# Minibinder substitutions against an archaeal NusA-like factor

A phenylalanine on a target helix is the only aromatic residue in a site otherwise made mostly of basic and aliphatic side chains. The target is an archaeal NusA-like transcription termination signal-binding factor, possibly a single domain of it.

Target sequence: MKLGNEELRYMRALETVAGVSARDCIIFKNKLVFIINAEGIGKAIGKKGSNVKKLSEKMGKNIELMEYSNDAAEFVKKALGSIRFEKAEILDGEKKAMQLSMDFENRKKLLDNIGRLKKLKEIVKREYNIGDIRVR

Starting minibinder, 86 residues: SLVEAKAKAVKDASDKFMNAIIDVYDNKIDVTELDKAFNAEFPPILKEYLKVAKKKKGMKKLAKKFKSRYKDLKKFIKNLKEEQAQ

Structure prediction before any mutation:
Amino acid sequence: MKLGNEELRYMRALETVAGVSARDCIIFKNKLVFIINAEGIGKAIGKKGSNVKKLSEKMGKNIELMEYSNDAAEFVKKALGSIRFEKAEILDGEKKAMQLSMDFENRKKLLDNIGRLKKLKEIVKREYNIGDIRVR
Amino acid sequence: SLVEAKAKAVKDASDKFMNAIIDVYDNKIDVTELDKAFNAEFPPILKEYLKVAKKKKGMKKLAKKFKSRYKDLKKFIKNLKEEQAQ
């Protein structure tokens, strides 16, 4: 896991505002994603999202907080929010892949927000060494 | 039954092309190739199901759902083509 000077600066800002150490910070074009351990996620959000708002104003970027889990499927479940799947399976091969059992309506929701799926694929590769997310 | 087999073929094609759309966003395959494959493969599969379902009472709801899937997939592919042309 490689953290540049920009990521470290953002993680220090999170510590200053919310008193929480992030597990990871990932910079996307229009968004910062912090990966936060479960015990710190509420503190990172703050009352009525106050800490997220302060961070967003300070950094001039949209902030997303994602709760870390030891189980990649639980991480993805929380990250997808209202988009539902019935089952997640890890498929072993040359590269690990996560296959989501998902009805057509939820697959449509996923495609309607494909940028979110693209980011999530990058995050699960970084955090869990899972190279792809597929639907069935 | 025959109608169940044809319905499965539509479902399998839906899965295939949904994943192919994702592969285009991942730069794994070309949208032109996806468009060609979709137009060659999905309409005949849907048509075969509709032929069998037409003769069986109670299949209107599923037939409408499958037609809607075709329309949705076609729209997603069209949008991808427009995005990459810009």

That phenylalanine is the target's F104. The binder faces the site with helix 1 (including positions 14 to 27), the loop at position 28, and helix 3 (including 66 to 76). All structures and binding outcomes here are computed predictions, not measured results. Each step alters the parent sequence, the best binder so far.

Step 1. R to Q at position 69 and F to G at position 76 alter helix 3, where R69 lies against the target's F104 and F76 against its K108, L111 and D112. The modelled interface deteriorates. Q69 still meets F104, but G76 has no lasting contact. Losing the ring is a likely cause, and glycine may also loosen the helix.

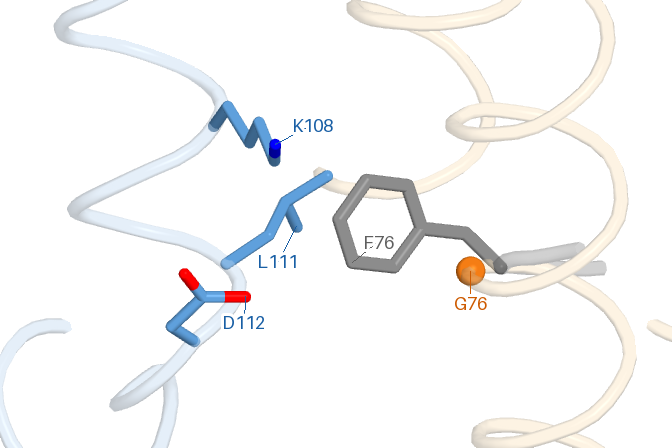
F to G at position 76 beside target K108, L111 and D112, with the old side chain gray, the new one orange and target residues blue. Each close-up shows one of several predicted models, with close polar atoms joined by dashes; the text follows the consensus of the predictions, so the two can differ.

Step 2. Y to K at position 25 replaces a ring resting on the target's I114. The calculation disfavors it. K25 still reaches I114, but probably covers it less well and brings positive charge to a basic surface.

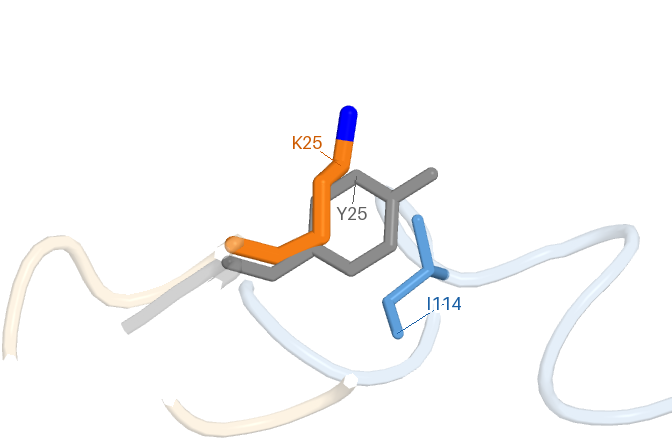
Y to K at position 25, with target I114.

Step 3. M to E at position 18 accompanies R to E at position 69. Both old residues touch the target's F104, and M18 also lies against R107 and L111. The modelled interaction gets much weaker, and the binder cannot be placed reliably. Burying carboxylates against nonpolar side chains is plausibly costly, though the substitutions are not separated.

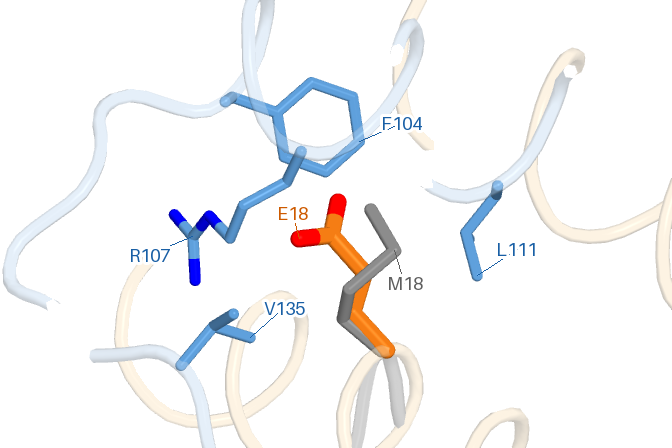
M to E at position 18, overlaid on the parent's pose, with target F104, R107, L111 and V135.

Step 4. N to Y at position 19 comes with D to R at position 26. N19 touches the target's V135 and hydrogen-bonds to its backbone, while D26 forms a salt bridge with K121, close to the like-charged D132. The pair is strongly disfavored by the calculation, which finds no dependable binding position. Tyrosine may crowd the target's strand, and arginine may repel K121.

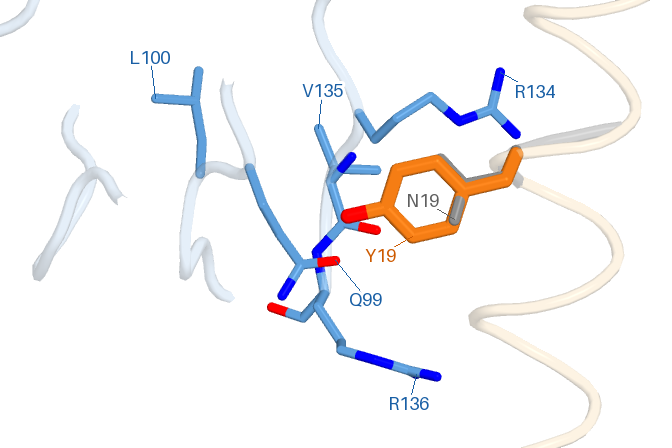
N to Y at position 19, overlaid on the parent's pose, with target R134, V135 and R136.

Step 5. D to E at position 23 lengthens an acid lying near the target's acidic D132. The modelled interaction is essentially unchanged, and the parent sequence stays. E23 has no consistent partner. Binder I22 gains contact with target R107 and binder K75 pairs with D112, while binder K28 loses its salt bridge to D132, so gains and losses may cancel.

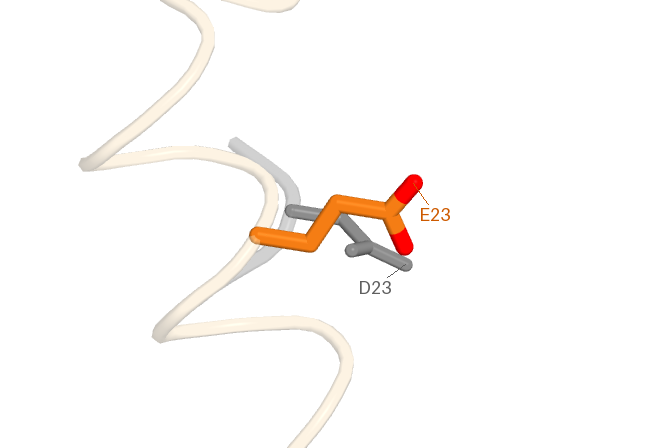
D to E at position 23, with the old binder overlaid on the new pose and no target residue close enough to draw.

Step 6. The substitutions are A to G at position 20, D to S at position 72 and F to N at position 76. A20 has no regular partner, D72 forms a salt bridge with the target's K108, and F76 covers K108, L111 and D112. The modelled interface deteriorates. S72 only grazes K108 and D112, and N76 hydrogen-bonds to the L111 backbone. The binder shifts, taking its S14 and M18 off F104 and its I21 off L111. New contacts elsewhere apparently fail to compensate.

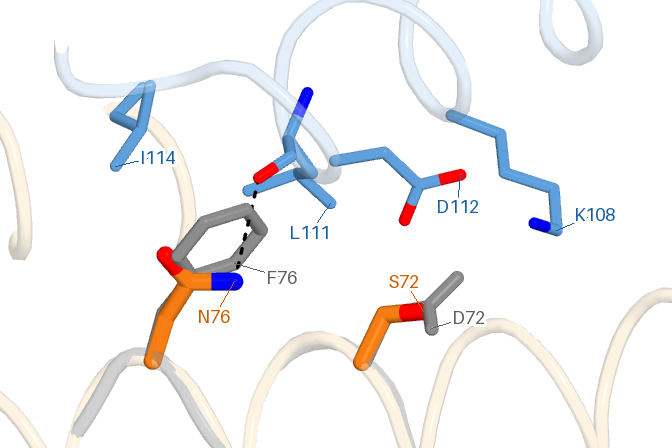
F to N at position 76 and D to S at position 72, with the old binder overlaid on the new pose, near target K108, L111, D112 and I114.

Step 7. D to L at position 26 removes the acid near the target's K121 and D132, and R to Y at position 69 changes a side chain touching F104. The calculation favors the pair, which enters the parent sequence. L26 rests on target L117 and hydrogen-bonds to K121 through its own backbone, while Y69 lies against F104. Binder D23 gains a salt bridge to R136, though binder K28 loses its own to D132. Better nonpolar packing and relief of charge repulsion could both contribute, but neither substitution is isolated.

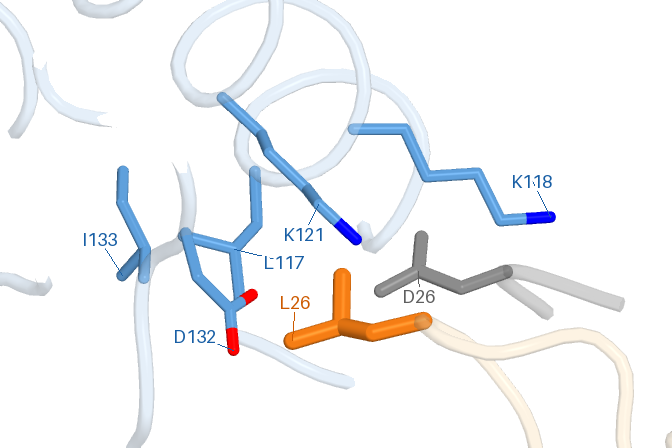
D to L at position 26, with target L117, K118, K121, D132 and I133.

Step 8. D to N at position 15 and D to E at position 72 alter acids that form salt bridges with the target's R107 and K108, respectively. The modelled interaction gets much weaker. E72 keeps its bridge, whereas N15 offers R107 only a hydrogen bond. Binder N19 also leaves R136, and binder Y25 leaves K118. The lost charge at 15 is a reasonable suspect, although the longer acid at 72 may matter too.

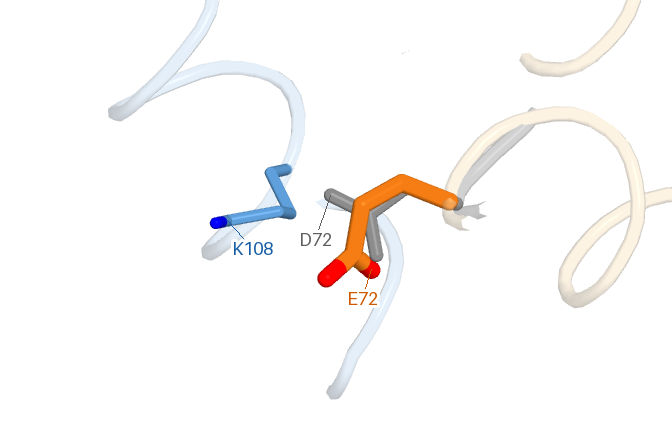
D to E at position 72, with target K108.

Step 9. Y to F at position 25 is paired with N to Q at position 27. Y25 lies against the target's I114 and K118, and N27 just brushes K121. The modelled interface deteriorates sharply. F25 keeps the same partners and Q27 has no lasting one, differences too small to explain so large an effect.

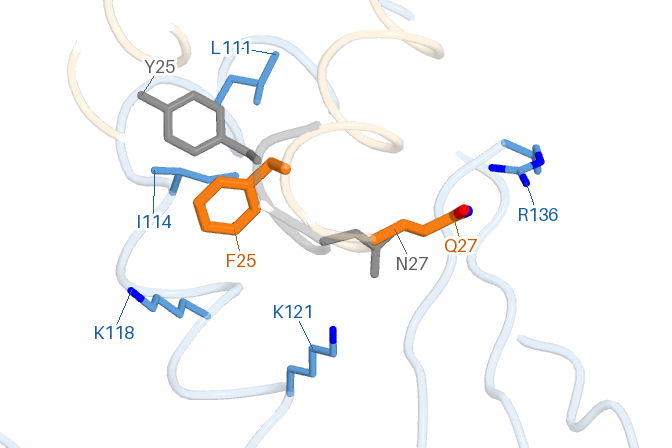
Y to F at position 25 and N to Q at position 27, with target I114, K118 and K121.

Step 10. I to F at position 21 and Y to N at position 69 replace residues resting on the target's L111 and F104, respectively. This combination is disfavored by the calculation. F21 hardly reaches L111, while N69 still touches F104. The larger ring may fit poorly at 21, and the small amide probably covers F104 less fully.

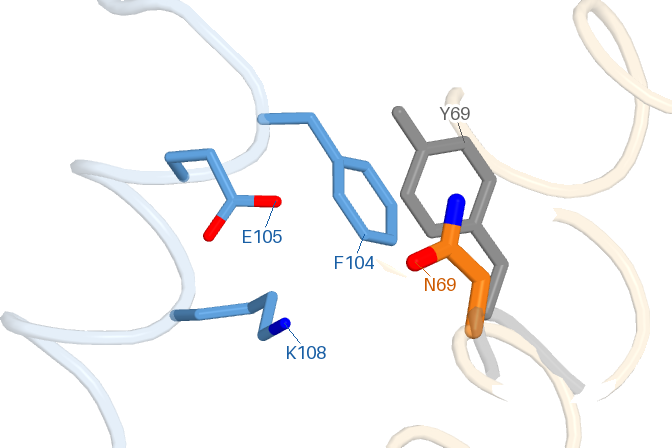
Y to N at position 69, with target F104, E105 and K108.

Step 11. K to E at position 28 reverses the charge of a loop residue that has no persistent target contact in this parent sequence. The modelled interaction gets stronger, and E28 is carried forward. It has no direct partner either, so contacts do not explain the gain. Longer-range attraction to the basic site is one possibility.

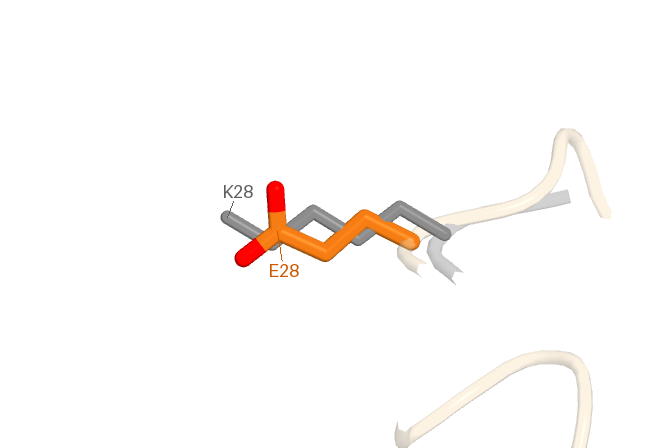
K to E at position 28, with no target residue close enough to draw.

Step 12. S to A at position 14, Y to K at position 25 and Y to R at position 69 come together. S14 and Y69 touch the target's F104, and Y25 now spans L111, I114 and K118. The calculation disfavors the set. A14 and R69 stay on F104, but K25 lacks the K118 contact. Among other rearrangements, binder L26 loses its backbone hydrogen bond to K121. Added positive charge and lost ring surface are plausible causes.

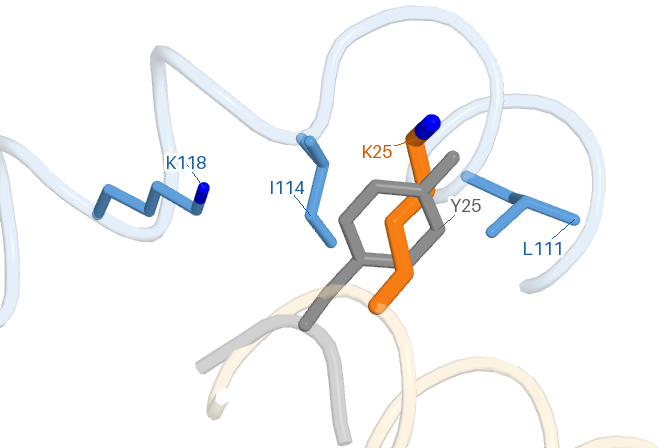
Y to K at position 25, with target L111, I114 and K118.

Step 13. Y to K at position 25 is combined with F to Y at position 66. Y25 touches the target's L111, I114 and K118, while F66 has no regular target partner. The modelled interaction gets weaker. Y66 finds no partner, K25 misses K118, and the hydrogen bond from binder L26 to K121 disappears. Given step 2, the lysine is the likelier cause.

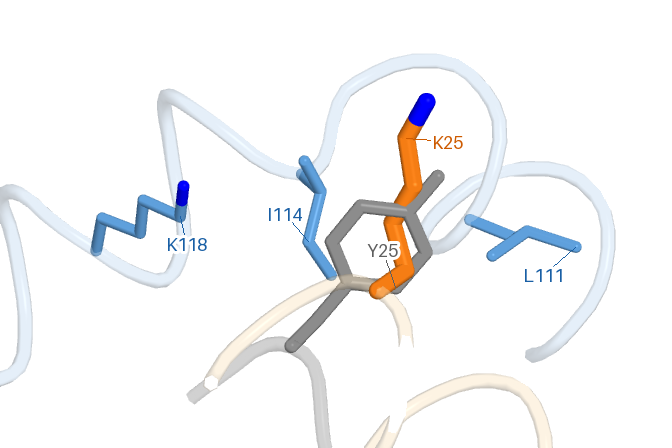
Y to K at position 25 in the Y66 variant, with target L111, I114 and K118.

Step 14. The substitutions are D to E at position 15, N to D at position 27 and E to N at position 28. D15 pairs with the target's R107, N27 now hydrogen-bonds to K121, and E28 has no direct partner. The modelled interface improves, and all three join the parent sequence. E15 keeps the R107 salt bridge, D27 bridges to K121 and R134, and N28 hydrogen-bonds to K118. Binder D23 also pairs with R134, and binder K75 with D112. Moving the acid from 28 to 27 seems to put it within reach of basic partners, though the credit belongs to the set.

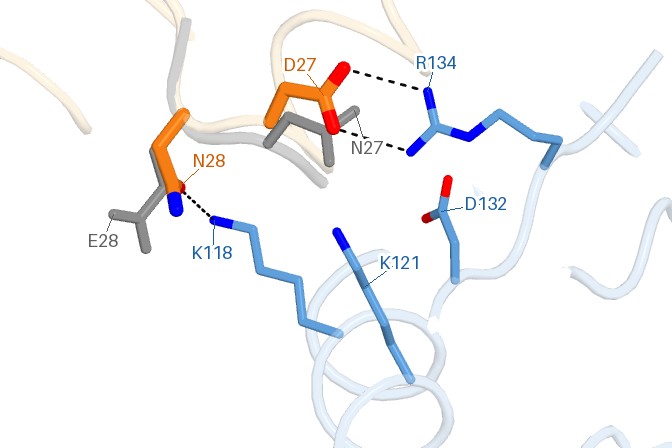
N to D at position 27 and E to N at position 28, with target K118, K121, D132 and R134.

Step 15. N to L at position 19 comes with F to Y at position 76. N19 now hydrogen-bonds to the target's R107, and F76 rests on K108, L111 and D112. The pair is disfavored by the calculation. L19 touches R107, V135 and R136, and Y76 hydrogen-bonds to D112 and the K108 backbone, while binder N28 loses its bond to K118. The new contacts may not repay the lost hydrogen bonds or the cost of burying a hydroxyl.

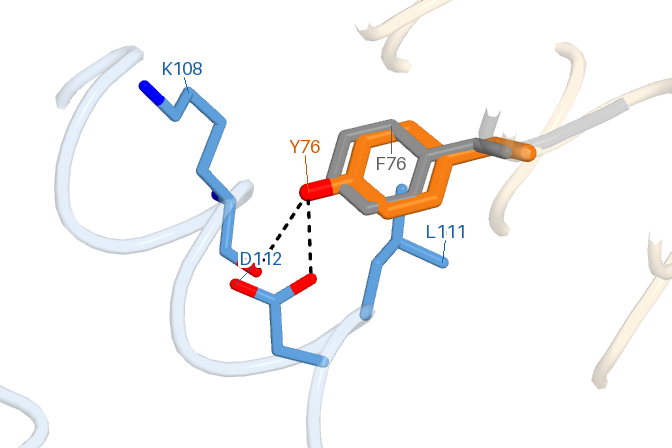
F to Y at position 76, with target K108, L111 and D112.

Step 16. The substitutions are M to V at position 18, Y to I at position 25 and D to A at position 72. M18 reaches the target's F104, R107, K108 and L111, Y25 lies on I114 and K118, and D72 pairs with K108. The modelled interface deteriorates severely, leaving the binder's placement uncertain. Shorter, branched side chains probably leave gaps, and alanine cannot form the salt bridge, but their separate effects are unknown.

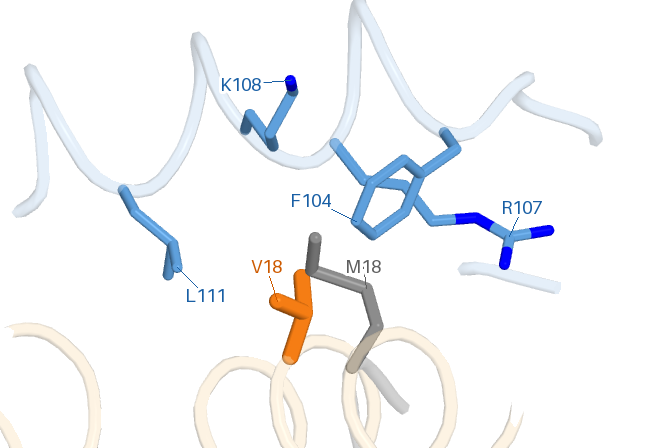
M to V at position 18, with target F104, R107, K108 and L111.

The best design comes from step 14. It is predicted to bind far better than the start, with a confidently modelled interface, and differs by E15, L26, D27, N28 and Y69.

Final sequence: SLVEAKAKAVKDASEKFMNAIIDVYLDNIDVTELDKAFNAEFPPILKEYLKVAKKKKGMKKLAKKFKSYYKDLKKFIKNLKEEQAQ

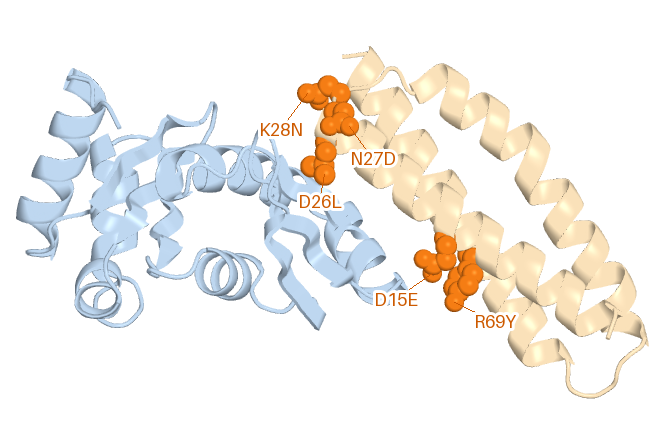
The final complex, with the target pale blue, the binder pale orange and side chains that differ from the start as orange spheres.

The predictions favor a nonpolar core bordered by acids. Flexible binder M18 spans target F104 to L111, with I21, I22 and F76 also on L111. Binder Y69 and the small S14 meet F104, Y25 covers I114 and K118, and L26 rests on L117.

Around this core, the favored design pairs binder E15 with target R107, D23 with R134 and R136, D27 with K121 and R134, and D72 with K108. The binder's neutral amides N19 and N28 hydrogen-bond to R107 and K118, and its K75 meets the acidic D112.

The predictions argue most directly against lysine at binder position 25, and at 28 once it has no salt bridge. Evidence from combined substitutions also cautions against shortening or charging M18, replacing F76 or N19, removing the acids at 15 or 72, and placing arginine at 26.